Side-chain edits to a nanobody modelled against a response regulator receiver protein

The starting design was a 114-residue nanobody (VHH), modelled against a response regulator receiver protein from Chroococcales. The target sequence may represent a single domain of that protein. Residues are numbered sequentially along each chain, without an antibody numbering scheme.

Target sequence: MAGKRVLVIDDDNGIREIIQVTLEIVAGWEVITASSGKEGIVKAQKEQPDLIILDFMMPELDGKATFKQLQANTQTHHIPTIFLTAREVNHEEEELMSSGITGIIHKPFDPPELVRKIEHFLHW

Starting nanobody: DVQLQESGGGLVQAGGSLRLSCAASGSTSSIWARGWWRQAPGKEREFVARIFDDGDTGLADSVKGRFTISIDSAENTLALQMNRLKPEDTAVYYCFALSSAVYWGQGTQVTVSS

Modelled complex:
Amino acid sequence: MAGKRVLVIDDDNGIREIIQVTLEIVAGWEVITASSGKEGIVKAQKEQPDLIILDFMMPELDGKATFKQLQANTQTHHIPTIFLTAREVNHEEEELMSSGITGIIHKPFDPPELVRKIEHFLHW
Amino acid sequence: DVQLQESGGGLVQAGGSLRLSCAASGSTSSIWARGWWRQAPGKEREFVARIFDDGDTGLADSVKGRFTISIDSAENTLALQMNRLKPEDTAVYYCFALSSAVYWGQGTQVTVSS
Repeated sequence: MAGKRVLVIDDDNGIREIIQVTLEIVAGWEVITASSGKEGIVKAQKEQPDLIILDFMMPELDGKATFKQLQANTQTHHIPTIFLTAREVNHEEEELMSSGITGIIHKPFDPPELVRKIEHFLHW
Repeated sequence: DVQLQESGGGLVQAGGSLRLSCAASGSTSSIWARGWWRQAPGKEREFVARIFDDGDTGLADSVKGRFTISIDSAENTLALQMNRLKPEDTAVYYCFALSSAVYWGQGTQVTVSS
């Protein structure tokens, strides 16, 4: 078994599906999906992925709150996390990077660039 | 719609080489990625190689240094050059193309004997 395992946390079905197909087919990575922050936290602990891709804007438990809970949990705080964000807010990006995330990918994204950015951020 | 036709499979001794081809026809101008997966008997499919429309390639660790993926844009043909073949490379090889949907070929058998 050689590939990487990636957990995608995003409440948008279409975005989750596009990311899953892209990463599985063109990178050969195993993709696990979650449709909410709460589901994502449970799956991060259970599945121990090599990377979390976390949508910033989600109902109920948003990406920032989800990441905070992942960091507070000794079983998940080590897992690299990349945020997906639609916002062009430079000061928010600096604050997010100082919070311990591995990177930011802006939506909308080009599917080939998704793979390249992950490889760059994680040195894969 | 995209149609894919593989060719070039066969029987080869360990240490040998094969070149697989995958010809694409139909609505091919919107394809942004092409590549190969393989499936050995009784095993799950596994990724082999991909190439993006700008020439950027990626290969599975198990084939790095032995396989090369390329596109002949003049003939709209994807190729997989497989060198230093091992018995564990025995599988049905499927080409794929990605555009608005995923398209698959029917597969070509590669058998590597010791």

The nanobody sat across a largely nonpolar patch formed by target I25, V26, A27 and G28, together with a helical stretch carrying P111, P112, V115 and R116. Its framework supplied much of the contact: W37, F47 and W104 lay against the first of these segments, and W37 hydrogen-bonded to the backbone of I25. F96 in CDR3 covered target I25 and V26, while W32 in CDR1 reached V26 and the prolines. In CDR2, R50 rested on V26, F52 spanned V26, P112, V115 and R116, and D54 and D56 each formed a salt bridge with R116.

All structures and binding outcomes described here are computer predictions, and none was measured. In each round, an edit to the nanobody was compared with the baseline, meaning the best design up to that point.

Round 1. D56L, in CDR2, was predicted to be very harmful. The aspartate had paired with the positive charge of target R116, whereas the leucine variant could not be placed on the target with confidence. Leucine is similar in size but has neither a charge nor a hydrogen-bonding group, which suggests that a purely nonpolar side chain suited this spot poorly. The starting design remained the baseline.

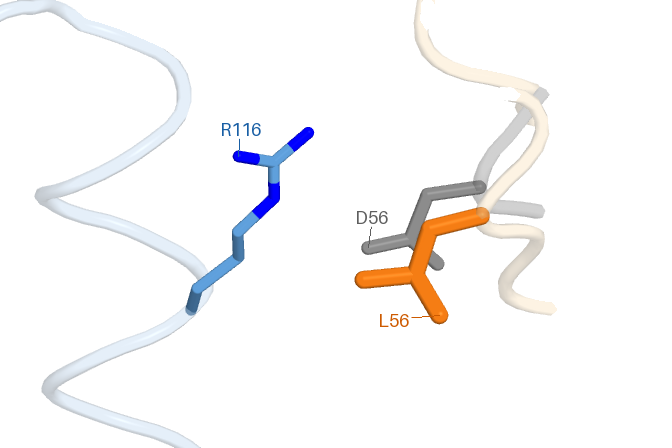
D56L beside target R116, with the old side chain in gray, the new one in orange and target residues in blue. The close-ups each come from a single predicted structure, whose polar contacts are dashed; the text counts only contacts that most of the models share.

Round 2. The predicted effect of D56Y was positive. The salt bridge gave way to a tyrosine that lay against target R116 and hydrogen-bonded to target E119. Elsewhere, nanobody R50 gained a hydrogen bond to the backbone of target V26. An aromatic ring can rest along an arginine side chain while its hydroxyl reaches a nearby carboxylate, and this combination probably outweighed the lost charge pair. D56Y was carried forward into the new baseline.

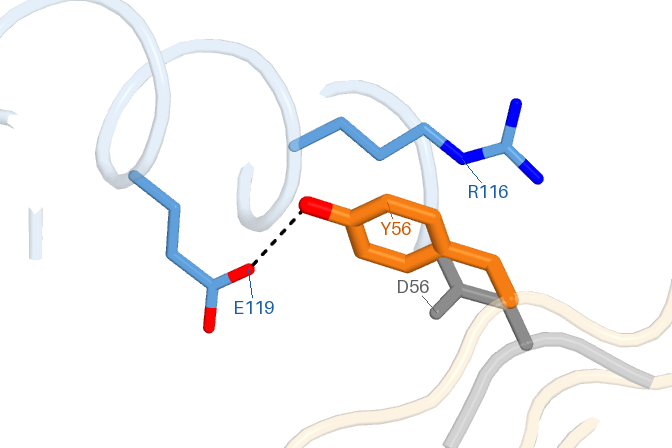
D56Y with target R116 and E119.

Round 3. S100T, in CDR3, was predicted to be harmless, with no real gain either. Neither serine nor threonine kept up a contact with the target, so the added methyl group apparently had nothing to act on. The baseline retained S100.

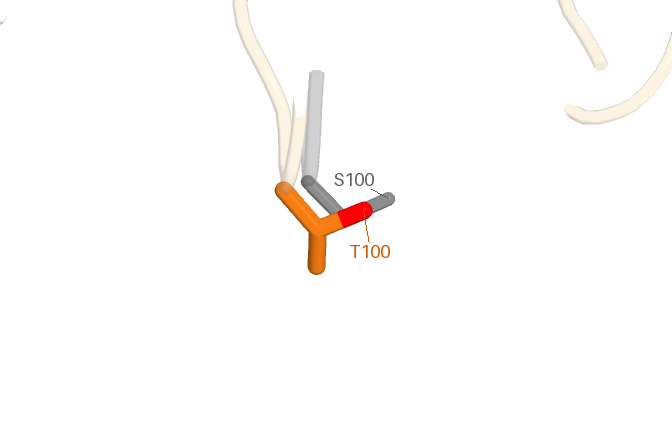
S100T, with no target residue near enough to be drawn.

Round 4. For F52Y, in CDR2, the predicted effect was negative. Phenylalanine had fitted against target V26, P112 and V115. Tyrosine kept V26 and P112 and added a hydrogen bond to the P112 backbone, but it lost V115, and nanobody F96 lost its contact with V26. Accommodating the hydroxyl may have disturbed the nonpolar packing by more than the new bond could repay. The edit was dropped.

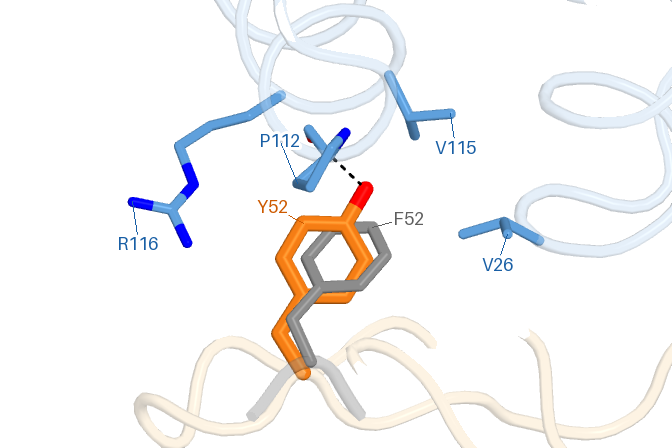
F52Y among target V26, P112, V115 and R116.

Round 5. R50I, also in CDR2, had a strongly negative predicted effect. In the baseline, the arginine lay against target V26, hydrogen-bonded to its backbone and formed a salt bridge with target E119. With isoleucine, no reliable binding arrangement emerged. A short, branched hydrocarbon can supply neither polar interaction, so the reach and charged tip of arginine were probably both useful here. R50 was kept.

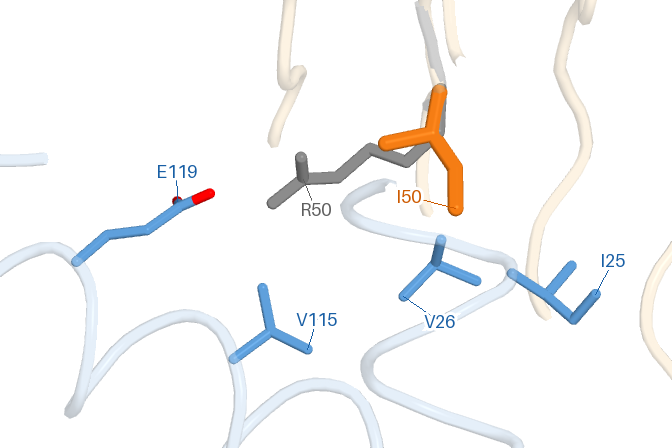
R50I, with the variant overlaid on the earlier design's pose, near target I25, V26, V115 and E119.

Round 6. The CDR2 edit D54E was predicted to be harmful. Both aspartate and glutamate formed a salt bridge with target R116, so the contacts did not explain the difference. One possibility is that the longer, more flexible glutamate made the same pairing at a greater conformational cost. The baseline was unchanged.

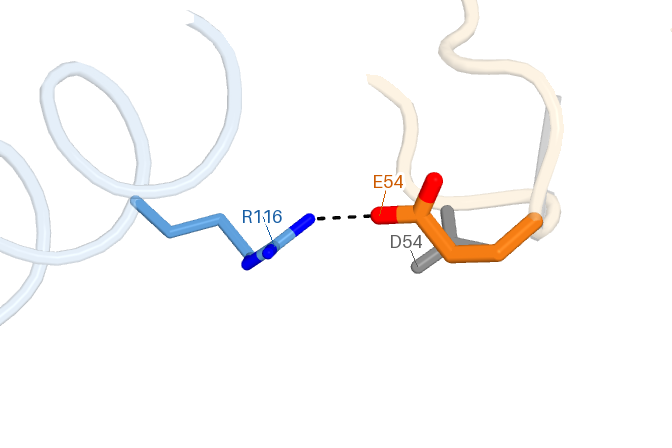
D54E next to target R116.

Round 7. Y56F was predicted to be highly harmful. The ring still rested against target R116, but the hydrogen bond to target E119 disappeared with the hydroxyl. Because that group is the only difference between the two side chains, the comparison pointed to it as a major part of tyrosine's contribution. It also agreed with the leucine result, in which another wholly nonpolar residue had fared badly at this position. Y56 stayed.

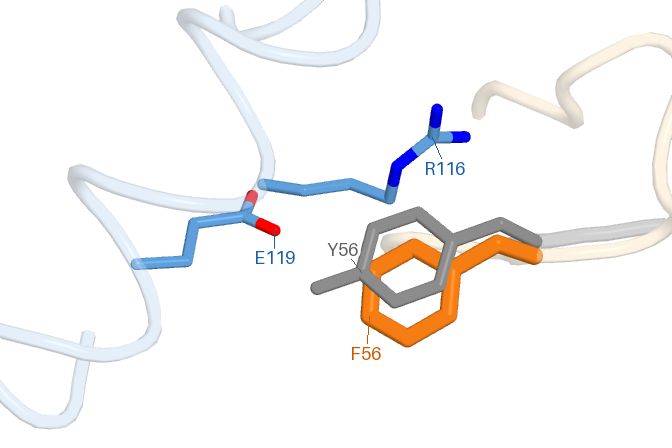
Y56F with target R116 and E119.

Round 8. The predicted effect of W32L, in CDR1, was neutral. Tryptophan had covered target V26, P111 and P112, and the smaller leucine reached only P112. Meanwhile, the neighbouring nanobody residue A33 came into contact with V26, which may have offset the loss. The large ring therefore seemed dispensable, although nothing was gained by replacing it, and the baseline kept W32.

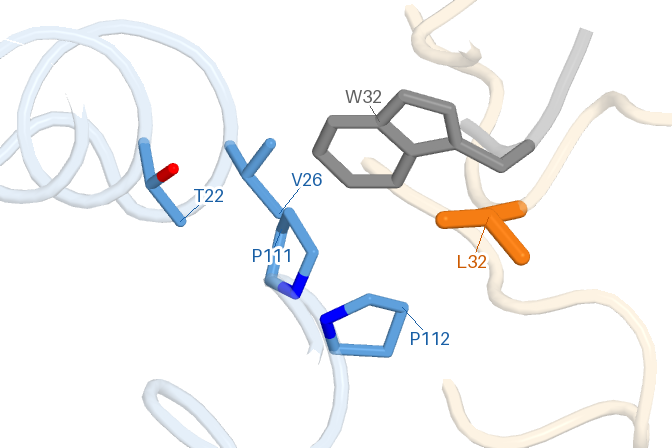
W32L near target T22, V26, P111 and P112.

Round 9. F96Y, in CDR3, produced a large negative predicted effect. Phenylalanine had lain across target I25 and V26. Tyrosine stayed on I25 and hydrogen-bonded to its backbone, but no longer touched V26. As at position 52, a new backbone hydrogen bond came with a loss of nonpolar contact, suggesting that close packing mattered more on this part of the target. The edit was not retained.

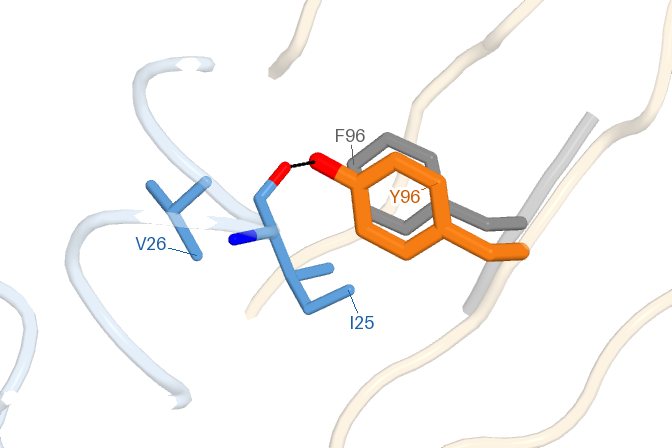
F96Y against target I25 and V26.

Round 10. D54V was predicted to be severely harmful. The edit removed the carboxylate that had paired with target R116, and the variant's position on the target became uncertain. Valine is compact but has no means of complementing an arginine's charge. Together with the milder setback from glutamate, this implied that position 54 favored a negative charge, preferably on a short side chain. D54 remained in place.

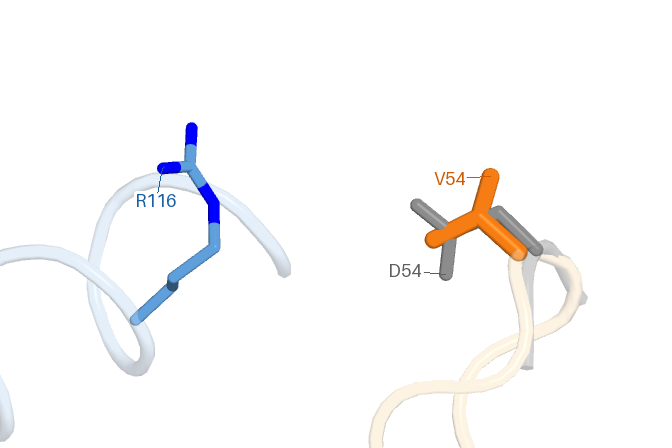
D54V next to target R116.

Round 11. With Y56E, the predicted effect was strongly negative. Glutamate lay against target R116 and formed a salt bridge with it, but the hydrogen bond to target E119 was gone, and nanobody F96 lost contact with target V26. A carboxylate normally cannot donate a hydrogen bond as the tyrosine hydroxyl does, and it may also have been repelled by E119. The baseline kept its tyrosine.

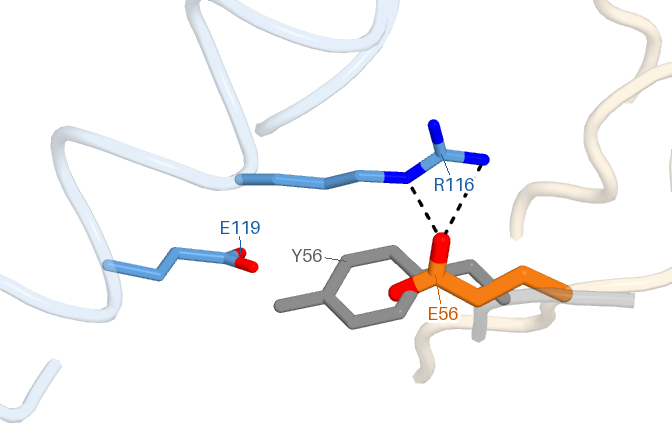
Y56E with target R116 and E119.

Round 12. V102Q, in CDR3, was predicted to be helpful. Valine and glutamine both rested against target I25, and no new hydrogen bond appeared, leaving the gain unexplained by the contacts. Glutamine might suit a partly exposed position, since its methylene groups can touch a nonpolar neighbour while its amide faces water. The edit was carried forward, giving a baseline with both D56Y and V102Q.

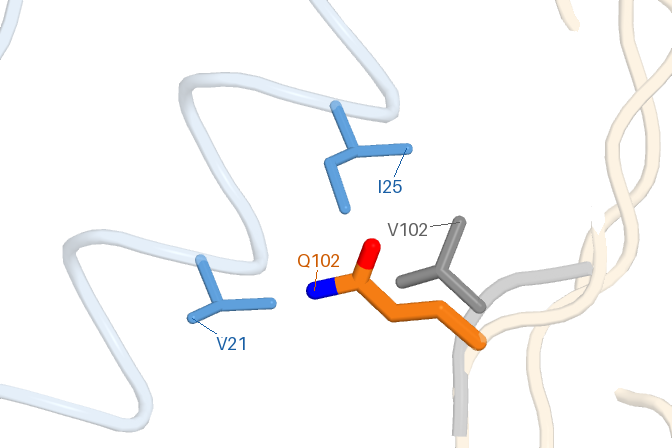
V102Q near target V21 and I25.

Round 13. L98F, in CDR3, was predicted to be harmless but no more helpful than leucine. Leucine had contacted target I25, and the larger ring extended to V21 and V26 as well. Nanobody A33 also gained contact with V26, and Y56 settled against target E119. The site evidently had room for a bigger nonpolar residue, but the broader contact did not improve predicted binding. L98 was retained.

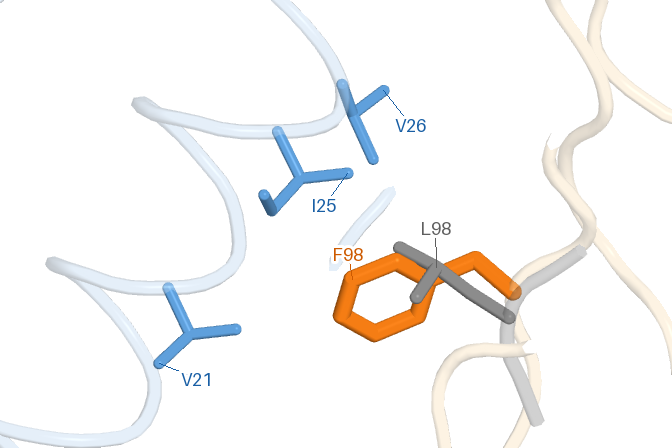
L98F with target V21, I25 and V26.

Round 14. Y56D, which restored the starting residue, had a negative predicted effect. The salt bridge with target R116 returned, at the expense of the ring's contact with that arginine and the hydrogen bond to target E119. This mirrored round 2 and showed that the modelled preference for tyrosine persisted with Q102 present. The baseline did not change.

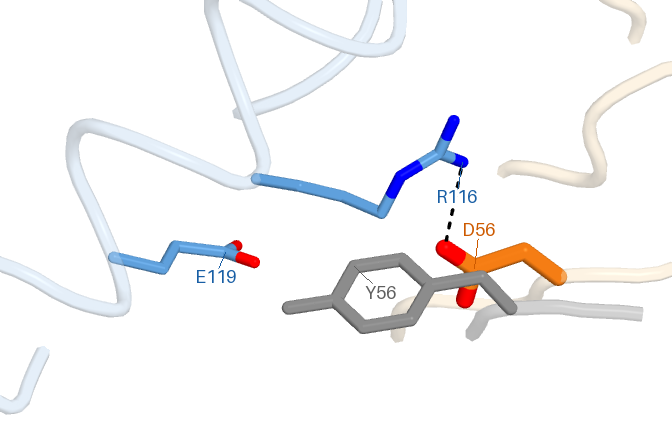
Y56D with target R116 and E119.

Round 15. F52D was predicted to be very harmful. Of the surface that phenylalanine had covered on target V26, P112 and V115, aspartate reached only P112. The losses extended into CDR3, where F96 left target V26 and L98 left target I25. A small charged group was probably a poor match for this nonpolar site, and the wider changes suggested that F52 helped to seat the rest of the interface. The edit was discarded.

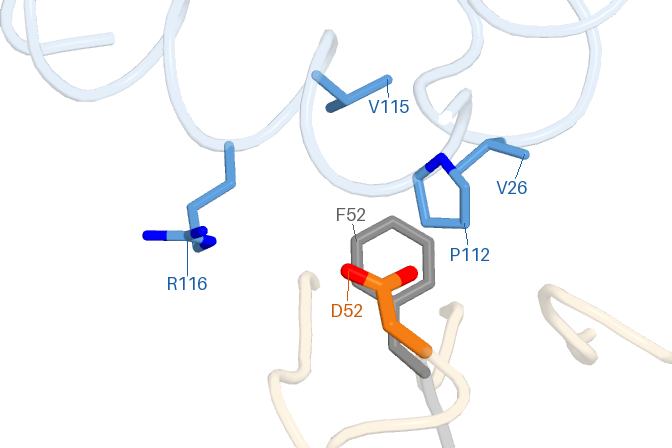
F52D among target V26, P112, V115 and R116.

Round 16. The predicted effect of L98E was negative. Where leucine had rested on target I25, glutamate only grazed I25 and V26, and a new contact between nanobody A33 and V26 did not make up the difference. Since leucine and phenylalanine had performed alike, position 98 appeared to depend more on nonpolar character than on exact size. The baseline kept L98.

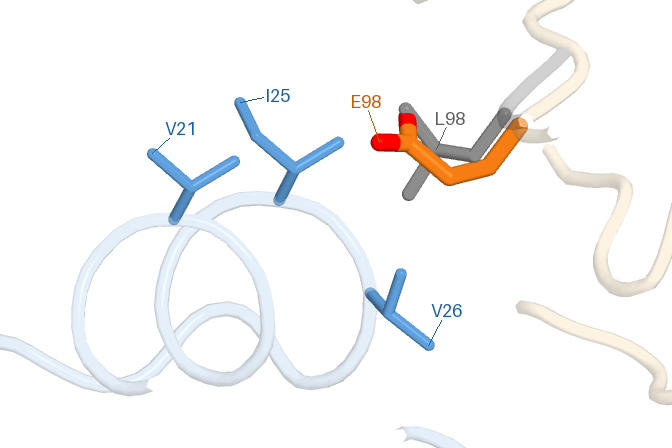
L98E with target V21, I25 and V26.

The best design overall carried D56Y and V102Q. Its predicted binding was far better than that of the starting nanobody, although the modelled interface was only moderately confident.

Final nanobody: DVQLQESGGGLVQAGGSLRLSCAASGSTSSIWARGWWRQAPGKEREFVARIFDDGYTGLADSVKGRFTISIDSAENTLALQMNRLKPEDTAVYYCFALSSAQYWGQGTQVTVSS

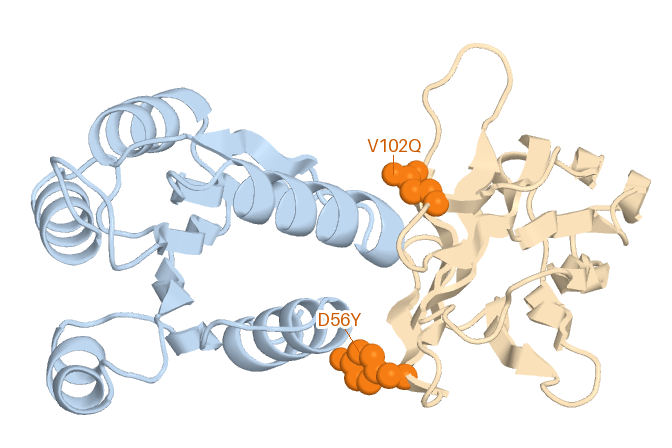
The whole final complex, with the target in pale blue, the nanobody in pale orange and the side chains that differ from the start as orange spheres.

For this target, the predictions favored a binder that covers the nonpolar surface around I25, V26, P112 and V115. Phenylalanine was preferred at nanobody positions 52 and 96, and either leucine or phenylalanine served at 98. Framework residues W37, F47 and W104 also lined the interface but were never varied. Glutamine was favored over valine at 102 for reasons that remained unclear, while positions 32 and 100 tolerated the single replacement tried at each.

At the neighbouring charged residues, target R116 and E119, the predictions favored specific polar partners: a short acidic side chain at nanobody position 54 for R116, an arginine at 50 to link the V26 backbone with E119, and a tyrosine at 56 to lie against R116 while hydrogen-bonding to E119. They argued against purely nonpolar residues at 50, 54 and 56, against acidic residues at 52 and 98 or in place of Y56, and against adding a hydroxyl to the rings at 52 and 96, even where it made a new hydrogen bond.